Reshaping a minibinder against a VapC ribonuclease

The surface that the binder covered was a largely hydrophobic patch formed by several helices, with loops and acidic side chains around its edges. It belonged to a VapC toxin family PIN domain ribonuclease from a Gammaproteobacteria bacterium.

The target sequence: MIDDKVIVLDNSINSRLLWPDSADPKNNQYALYIIQQAEQNSVFYVPTIWHYELTQVAYKLTKSGEVTQADAQNYFNLIALLPIKTDLRSHSDCSASTYSLSLQYNLSIYDAAYLELSLRLGAPLASNDKGLKKAAQKAGVVIFA

The starting minibinder, 67 residues long: SLRSELFDAWSKLNGGNIEDPQEQLRALTQVFRLLLELFESDGGEDYASVLAALSDDDAARRRRRRF

Predicted starting complex, target first:
């Protein structure tokens, strides 16, 4: 049994540390609330793609001029302080499950990776992504509250 | 001021003197909270400007912008 303080973390949460949501301030407050769970000994599990998504967001904001390279490096340093654990399951084992979940819940493969991880670990999902949250709820995954 | 509070919180975190991981996390979340408060303020600073000041990039940019 995985530690009952496990939370599957979506990039829509940690991205708020680099770039707040100006359109929906509640997304910023939820992100802060989730990150604060680390103070309560929660651990954040992520699929491998989370690392690429994290880097892509920082790169895109840098290329657009919205943040500097120094800002992005500062963000990476802050992320390194968080209790992140990467899912070590074989990618070949995950592809069949993520493909099935994508078809079943109309998700991208990348979103299905988060849903699959939450299901396999029996862990709640933290996300601001409405499509992923809706699919997770239909699948019986708790959205962390 | 919120900017002064943020710089103080950042200095504690970035100073490298915190050995307790839990206190390190509390410092991180305090920085995040203060950044969000500044983002929402009517003080005229944008988030990118505030974040740049925390990275010491603003001090380096001021030296490079010498007149």
């Amino acid at each position: 049994m995985i530690d009952d303080k496990v939370i599957v973390l979506d990039n829509s949460i940690n991205s708020r540390l680099l770039w707040p949501d100006s359109a929906d301030p509640k997304n910023n407050q939820y992100a802060l609330y989730i990150i604060q769970q680390a103070e309560q000994n929660s651990v954040f599990y992520v699929p491998t793609i989370w690392h690429y998504e994290l880097t892509q967001v920082a790169y895109k904001l840098t290329k657009s001029g919205e943040v500097t390279q120094a800002d992005a490096q500062n963000y990476f340093n802050l992320i390194a302080l968080l209790p992140i654990k990467t899912d070590l399951r074989s990618h070949s084992d995950c592809s069949a499950s993520t493909y099935s979940l994508s078809l079943q819940y109309n998700l991208s493969i990348y979103d299905a990776a988060y849903l699959e991880l939450s299901l396999r670990l029996g862990a709640p999902l933290a996300s601001n992504d409405k499509g992923l949250k809706k699919a997770a709820q239909k699948a019986g995954v708790v959205i962390f509250a | 001021s919120l900017r002064s509070e943020l710089f103080d919180a950042w200095s504690k975190l970035n100073g490298g003197n915190i050995e307790d991981p839990q206190e390190q996390l509390r410092a991180l979340t305090q920085v995040f909270r203060l950044l969000l408060e500044l983002f929402e303020s009517d003080g005229g600073e944008d988030y990118a400007s505030v974040l740049a000041a925390l990275s010491d990039d603003d001090a380096a940019r001021r030296r490079r912008r010498r007149f």

All structures and binding outcomes here were predicted by computer, and none was measured.

The binder's second helix made most of the contacts, laying Leu25, Leu28, Thr29, Phe32, Leu36 and Phe39 across the patch. Its first helix touched target Asn74, Leu78 and Leu81, and its third reached target Pro20 and Asp71. Each round made substitutions in the best binder so far, the working design.

Round 1 tried Phe32→Ile/Ala48→Pro, and predicted binding was about the same, so the starting design stayed. The phenylalanine had rested against target Arg16, Leu17, Ala31 and Leu32, while isoleucine reached Leu17 and Ile35. The proline made no lasting contact. The binder shifted and its third helix found new packing, which may have offset the losses.

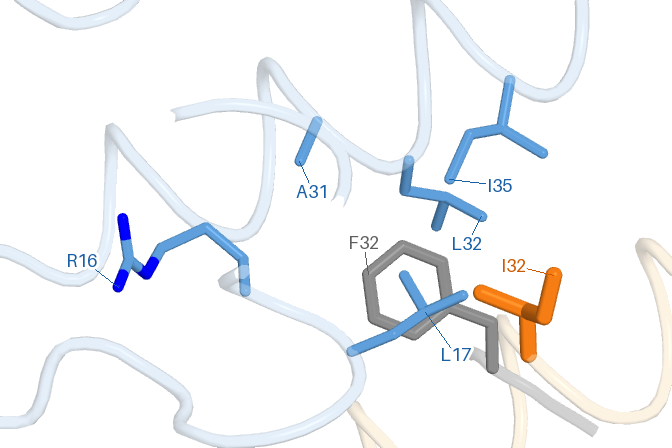
Phe32→Ile is shown with target Arg16, Leu17, Ala31, Leu32 and Ile35, the old side chain in gray, the new in orange and the target's residues in blue. Only one of the repeated predictions is pictured each time, with dashes for its possible hydrogen bonds; a bond that most other predictions lack is treated as absent in the text.

In round 2, Leu28→Ala/Phe32→Ala/Leu51→Asn/Ala52→His was predicted to impair binding. Binder Leu28 had spanned target Leu78, Leu81 and Leu82, but alanine kept only Leu81, and Ala32 kept only target Leu17. Neither Asn51 nor His52 engaged the target, and the binder moved. Stripping hydrophobic bulk from the middle of the interface was the likeliest cause.

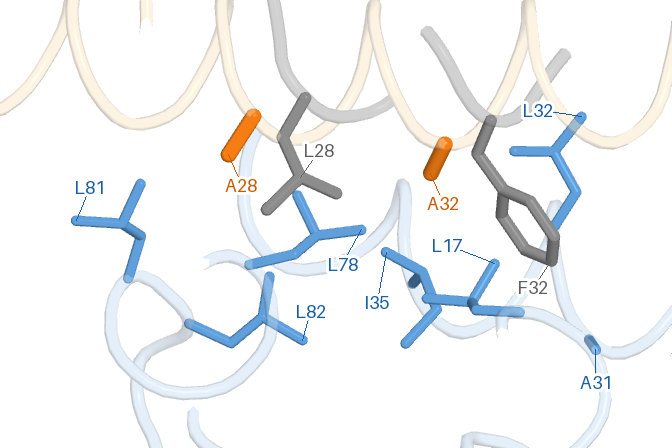
Phe32→Ala/Leu28→Ala appears among target Leu17, Ile35, Leu78, Leu81 and Leu82.

Leu28→Met/Leu36→Val, in round 3, underperformed in silico. Methionine kept the three target leucines and added Leu17 and Ile35, while the shorter valine held target Asn28 but let go of Pro20 and Leu32. Extra reach at one position apparently did not repay lost packing at the other, though either substitution could have been responsible.

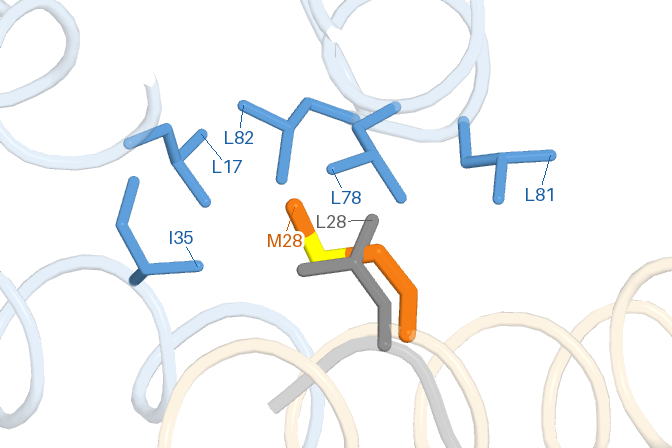
Leu28→Met is drawn with target Leu17, Ile35, Leu78, Leu81 and Leu82.

Round 4 introduced Gln22→Glu/Thr29→Phe, and predicted binding was far weaker. Gln22 had touched target Glu39 and hydrogen-bonded to Asn41. Thr29 had fitted against target Ile35 and Gln36 while hydrogen-bonding to Glu39. The variant could not be placed reliably, so repulsion from Glu39 and crowding by the ring were only plausible explanations.

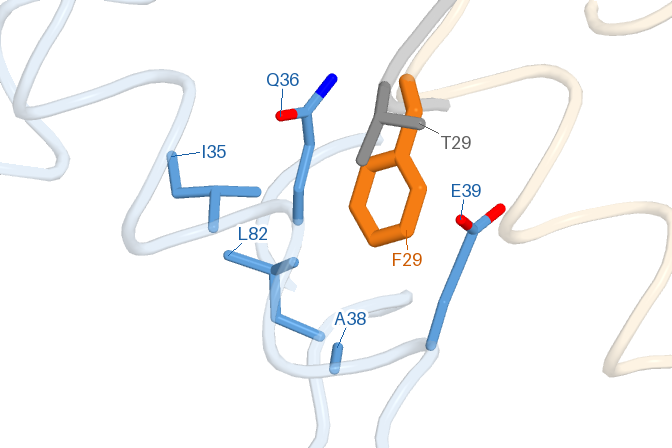
Thr29→Phe is seen beside target Ile35, Gln36, Ala38, Glu39 and Leu82.

With Thr29→Arg/Arg61→Asn, the round 5 design was predicted to bind more weakly. Arg29 formed a salt bridge with target Glu39 but gave up Ile35, and binder Tyr47 lost its hydrogen bond to the backbone of target Leu17. Position 61 had no stable contact either way. The charge pair seemed insufficient to cover those losses.

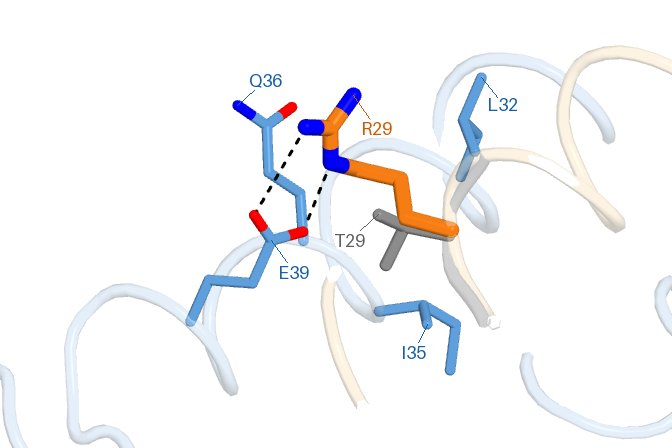
Thr29→Arg is shown near target Leu32, Ile35, Gln36 and Glu39.

Round 6, Arg26→Lys/Leu28→Trp/Phe39→Leu/Glu40→Ile, was expected to hurt binding severely. Arg26 had leaned on target Glu39, Phe39 had covered target Pro20 and Ser22, and Glu40 had only grazed the surface. Tryptophan may have been too large for Leu28's place among the target leucines, but no dependable complex emerged to confirm that.

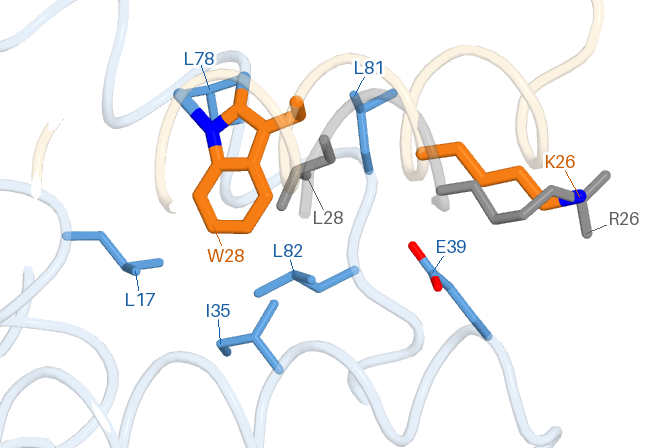
Leu28→Trp/Arg26→Lys appears with target Glu39, Leu78, Leu81 and Leu82.

In round 7, Gln22→Glu/Leu25→Phe/Phe32→Ser/Leu54→Lys greatly underperformed in silico. Leu25 had nestled against target Ala38 and Leu82, whereas Leu54 had lain off the interface. The variant's position was uncertain. A small polar serine in place of the central ring, added bulk at 25 and an acid near target Glu39 were all suspects. The starting sequence remained the working design.

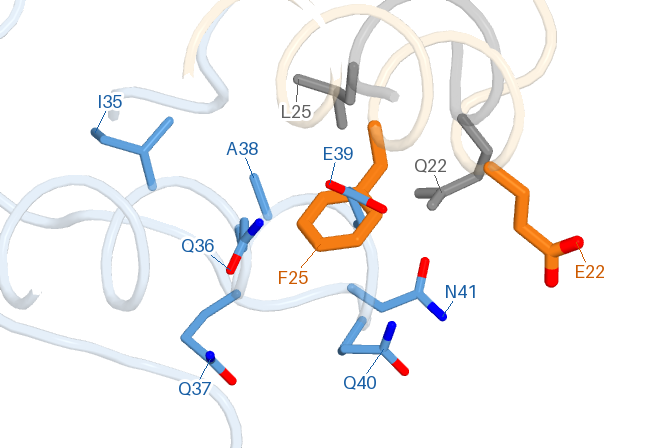
Leu25→Phe/Gln22→Glu is laid onto the earlier design's pose, beside target Ala38, Glu39 and Asn41.

Round 8 tried Leu51→Gln/Ala52→His, which was predicted to improve binding and became the working design. Leucine had simply rested on target Asp71. Glutamine kept that contact and added a hydrogen bond to the backbone of target Leu18. Where alanine had hardly reached Asp71, histidine hydrogen-bonded to it and touched target Thr68. Binder Ser55 and Asp58 also engaged, while Trp10 and Leu13 on the first helix lost their packing.

Hydrogen-bonding side chains seemed to suit this polar edge. His52 had found no partner in round 2, however, so its contribution probably depended on the surrounding sequence.

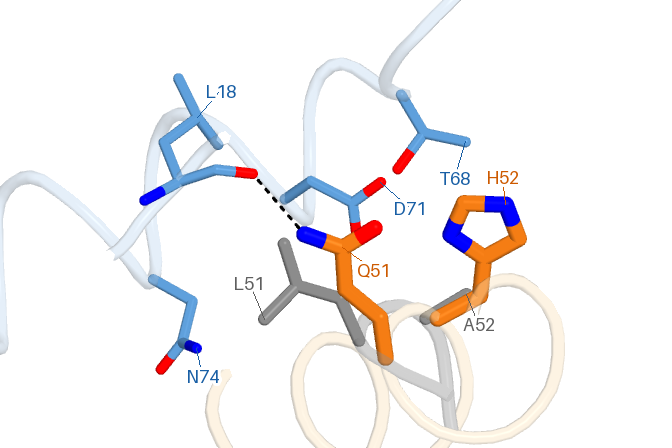
Leu51→Gln/Ala52→His is drawn with target Leu18, Thr68, Asp71 and Asn74.

Gln22→Ile/Ser41→Glu/Asp57→Glu/Asp58→Gly, in round 9, left predicted binding essentially unchanged and was not kept. Isoleucine still touched target Glu39 but could not hydrogen-bond to Asn41. Glycine gave up Asp58's contacts with target Asn74 and Asn77, and positions 41 and 57 stayed off the interface. Those outlying hydrogen bonds therefore looked dispensable.

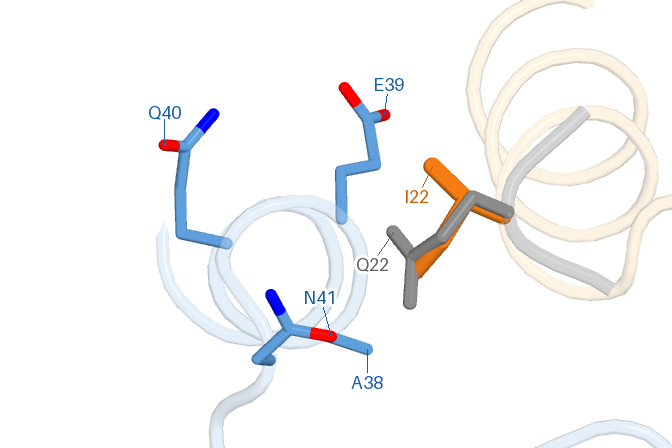
Gln22→Ile is seen beside target Ala38, Glu39, Gln40 and Asn41.

Round 10, Leu13→Tyr/Ser55→Ala, came out about level in silico, and the working design stood. Tyrosine settled against target Leu78 and Leu81, which leucine had only brushed. Alanine lost serine's hydrogen bond to target Asp71 but still touched Ala70 and Asp71, and added Asn74. Gains and losses may have cancelled.

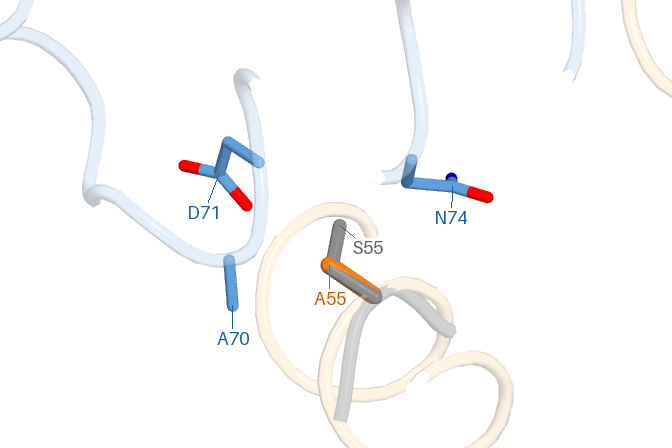
Ser55→Ala is shown with target Ala70, Asp71 and Asn74.

Round 11 brought Ser11→Gly/Thr29→Leu/Arg33→Ala/Phe39→Ile, and predicted binding was much weaker. Phe39 had covered target Pro20, Asp21 and Ser22, whereas isoleucine reached only Pro20. Leu29 kept threonine's packing without its hydrogen bond, Ala33 still touched target Leu32, and position 11 made no contact. Binder Gln22, Leu25 and Arg26 also lost interactions. Poorer coverage of the loop may have mattered, as may a helix-loosening glycine.

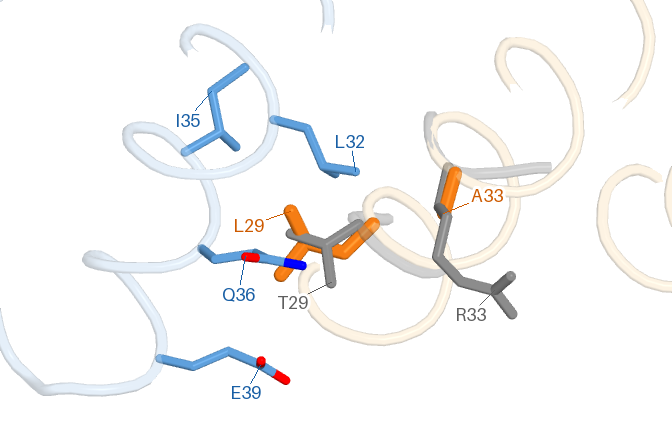
Thr29→Leu/Arg33→Ala appears against target Leu32, Ile35, Gln36 and Glu39.

In round 12, Leu25→Ile/Thr29→Trp/Glu40→Met/Ser55→Thr was predicted to impair binding sharply. No trustworthy arrangement emerged, so the new contacts were unknown. As in round 4, an aromatic ring replaced the threonine beside target Ile35, Gln36 and Glu39, suggesting limited room there. Isoleucine and threonine also branch close to the backbone, which helices tend to disfavor.

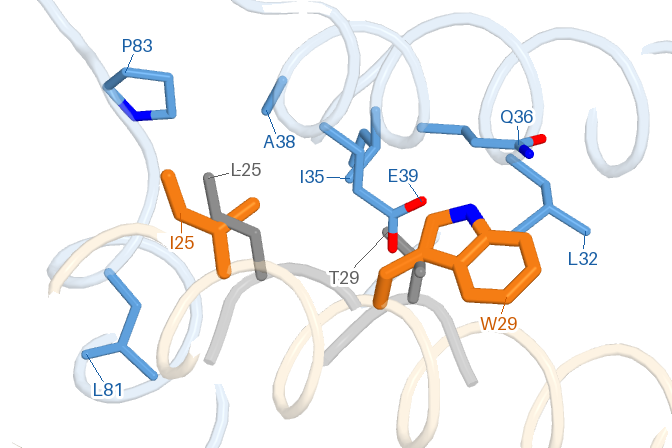
Thr29→Trp/Leu25→Ile is drawn with target Ile35, Gln36, Ala38 and Glu39.

Gln24→Leu/Leu25→Met/Arg26→Trp/Ser55→Pro, in round 13, was expected to hurt binding greatly. The first three positions had touched target Leu81, Ala38, Leu82 and Glu39, and Ser55 had hydrogen-bonded to target Asp71. Proline could have disrupted the third helix, and tryptophan removed a positive charge beside Glu39, but without a reliable complex the cause stayed open.

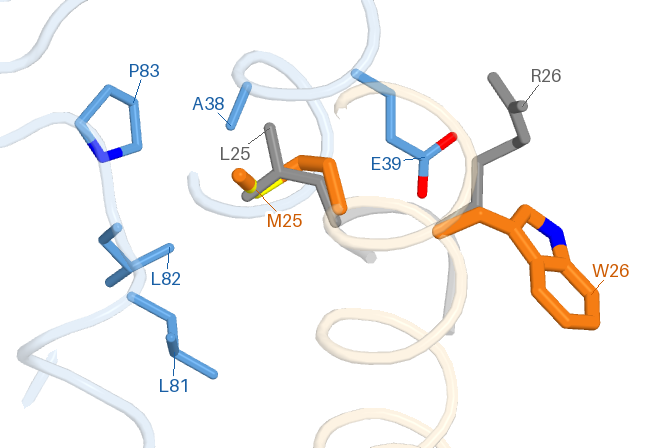
Leu25→Met/Arg26→Trp is seen near target Ala38, Glu39, Leu81, Leu82 and Pro83.

With Thr29→Leu/Phe32→Leu/Gln51→Met/Arg66→Ala, the round 14 design was predicted to bind far more weakly. Of the ring's target partners, the leucine at 32 retained only Leu17. Methionine lost glutamine's hydrogen bond to target Leu18 and scarcely met Asp71. Leu29 packed as in round 11, and position 66 lay outside the interface. The losses at 32 and 51 offered the most natural explanation.

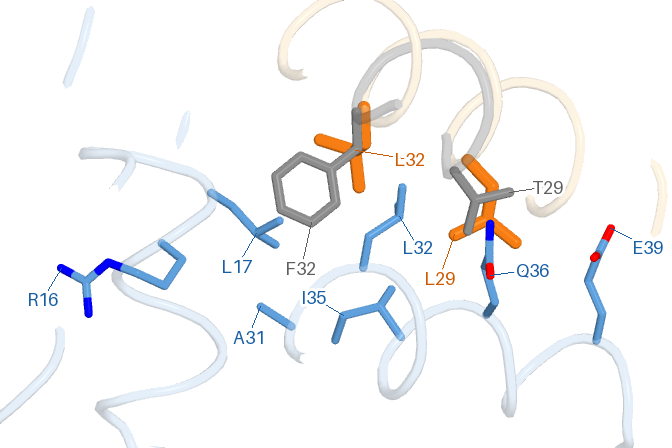
Thr29→Leu/Phe32→Leu is shown among target Arg16, Leu17, Leu32, Ile35 and Glu39.

Round 15 tested Gln51→Glu/His52→Phe, which underperformed the working design in silico. Glutamate put a negative charge close to target Asp71 and lacked the amide that had bonded to the Leu18 backbone. Phenylalanine kept neither of histidine's contacts, with target Thr68 and Asp71, and binder Ser55 lost its hydrogen bond too. This supported the idea that the acidic edge preferred hydrogen-bond donors.

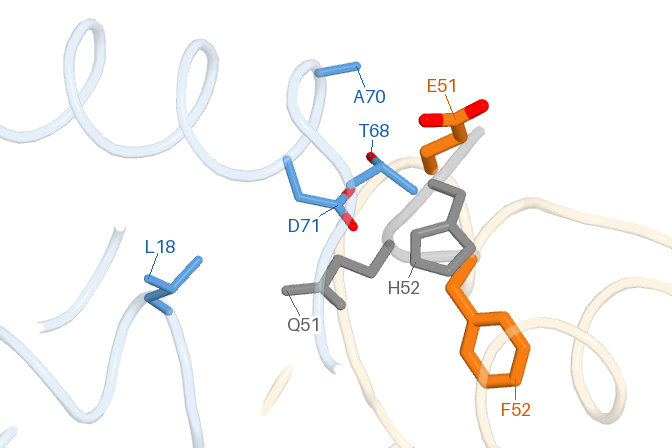
Gln51→Glu/His52→Phe appears with target Leu18, Thr68, Ala70 and Asp71.

In round 16, Pro21→Arg/Thr29→Leu/Gly44→Pro/Ser55→Ala gave stronger predicted binding, and all four substitutions were kept. Pro21 had made no lasting contact, but arginine hydrogen-bonded to the backbone of target Leu81. Leu29 lay against target Ile35, Gln36 and Glu39 without threonine's hydrogen bond, and Ala55 packed as in round 10. Pro44 stayed clear of the target, though it may have stiffened the third helix's beginning. Binder Trp10 regained target Leu78 and Phe32 gained target Ile35 and Leu78, while Gln22 lost its bond to target Asn41 and Leu25 left target Leu82.

No single substitution could take the credit. Leu29 had appeared in two designs with far weaker predicted binding, and Ala55 in a neutral one.

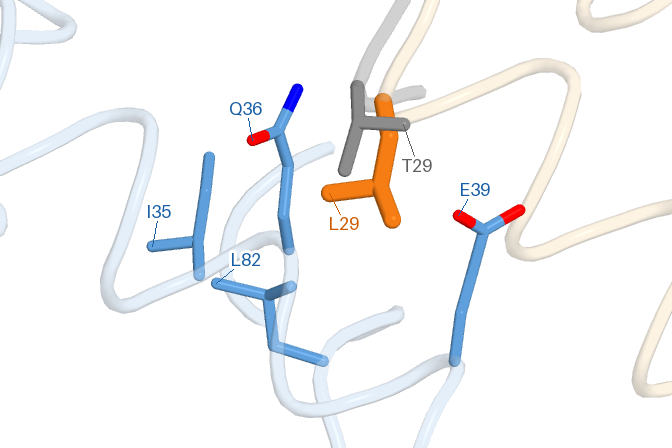
Thr29→Leu is drawn beside target Ile35, Gln36, Glu39 and Leu82.

That design was the best overall, carrying Pro21→Arg/Thr29→Leu/Gly44→Pro/Leu51→Gln/Ala52→His/Ser55→Ala. It was predicted to bind far more tightly than the start, with a confidently modelled interface.

The final sequence: SLRSELFDAWSKLNGGNIEDRQEQLRALLQVFRLLLELFESDGPEDYASVQHALADDDAARRRRRRF

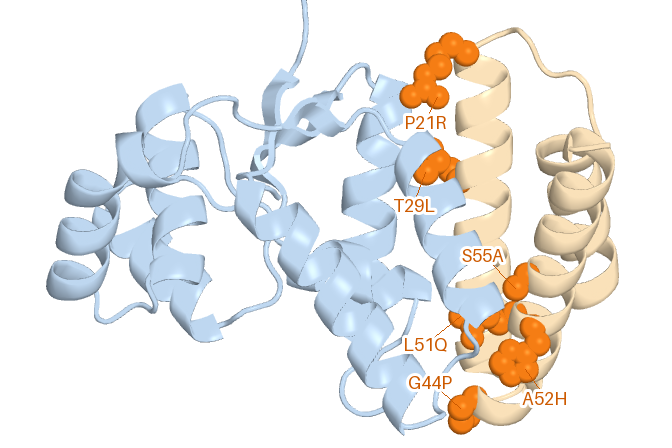
The whole final complex is shown with the target in pale blue, the binder in pale orange and the side chains that differ from the start as orange spheres.

So what did this target want? The predictions favored a hydrophobic stripe along the binder's second helix: Leu28 on target Leu78, Leu81 and Leu82, Phe32 on target Leu17 and Ile35, and Leu36 and Phe39 over the target's Pro20 loop. Position 32 seemed to need hydrophobic bulk, with isoleucine tolerated once, and position 29 a moderate size, threonine or, in suitable company, leucine. Around the stripe they favored polar partners: Gln51 and Arg21 for the target backbone at Leu18 and Leu81, His52 for target Asp71, and Arg26 for a salt bridge to target Glu39. Position 55 did well with a small serine or alanine.

The predictions disfavored designs with small side chains at 28, 32 or 36, aromatic rings or arginine at 29, an acid facing target Asp71, or replacements for Leu25, Leu28 or Phe39. Because those substitutions always came with others, each warning remained an inference.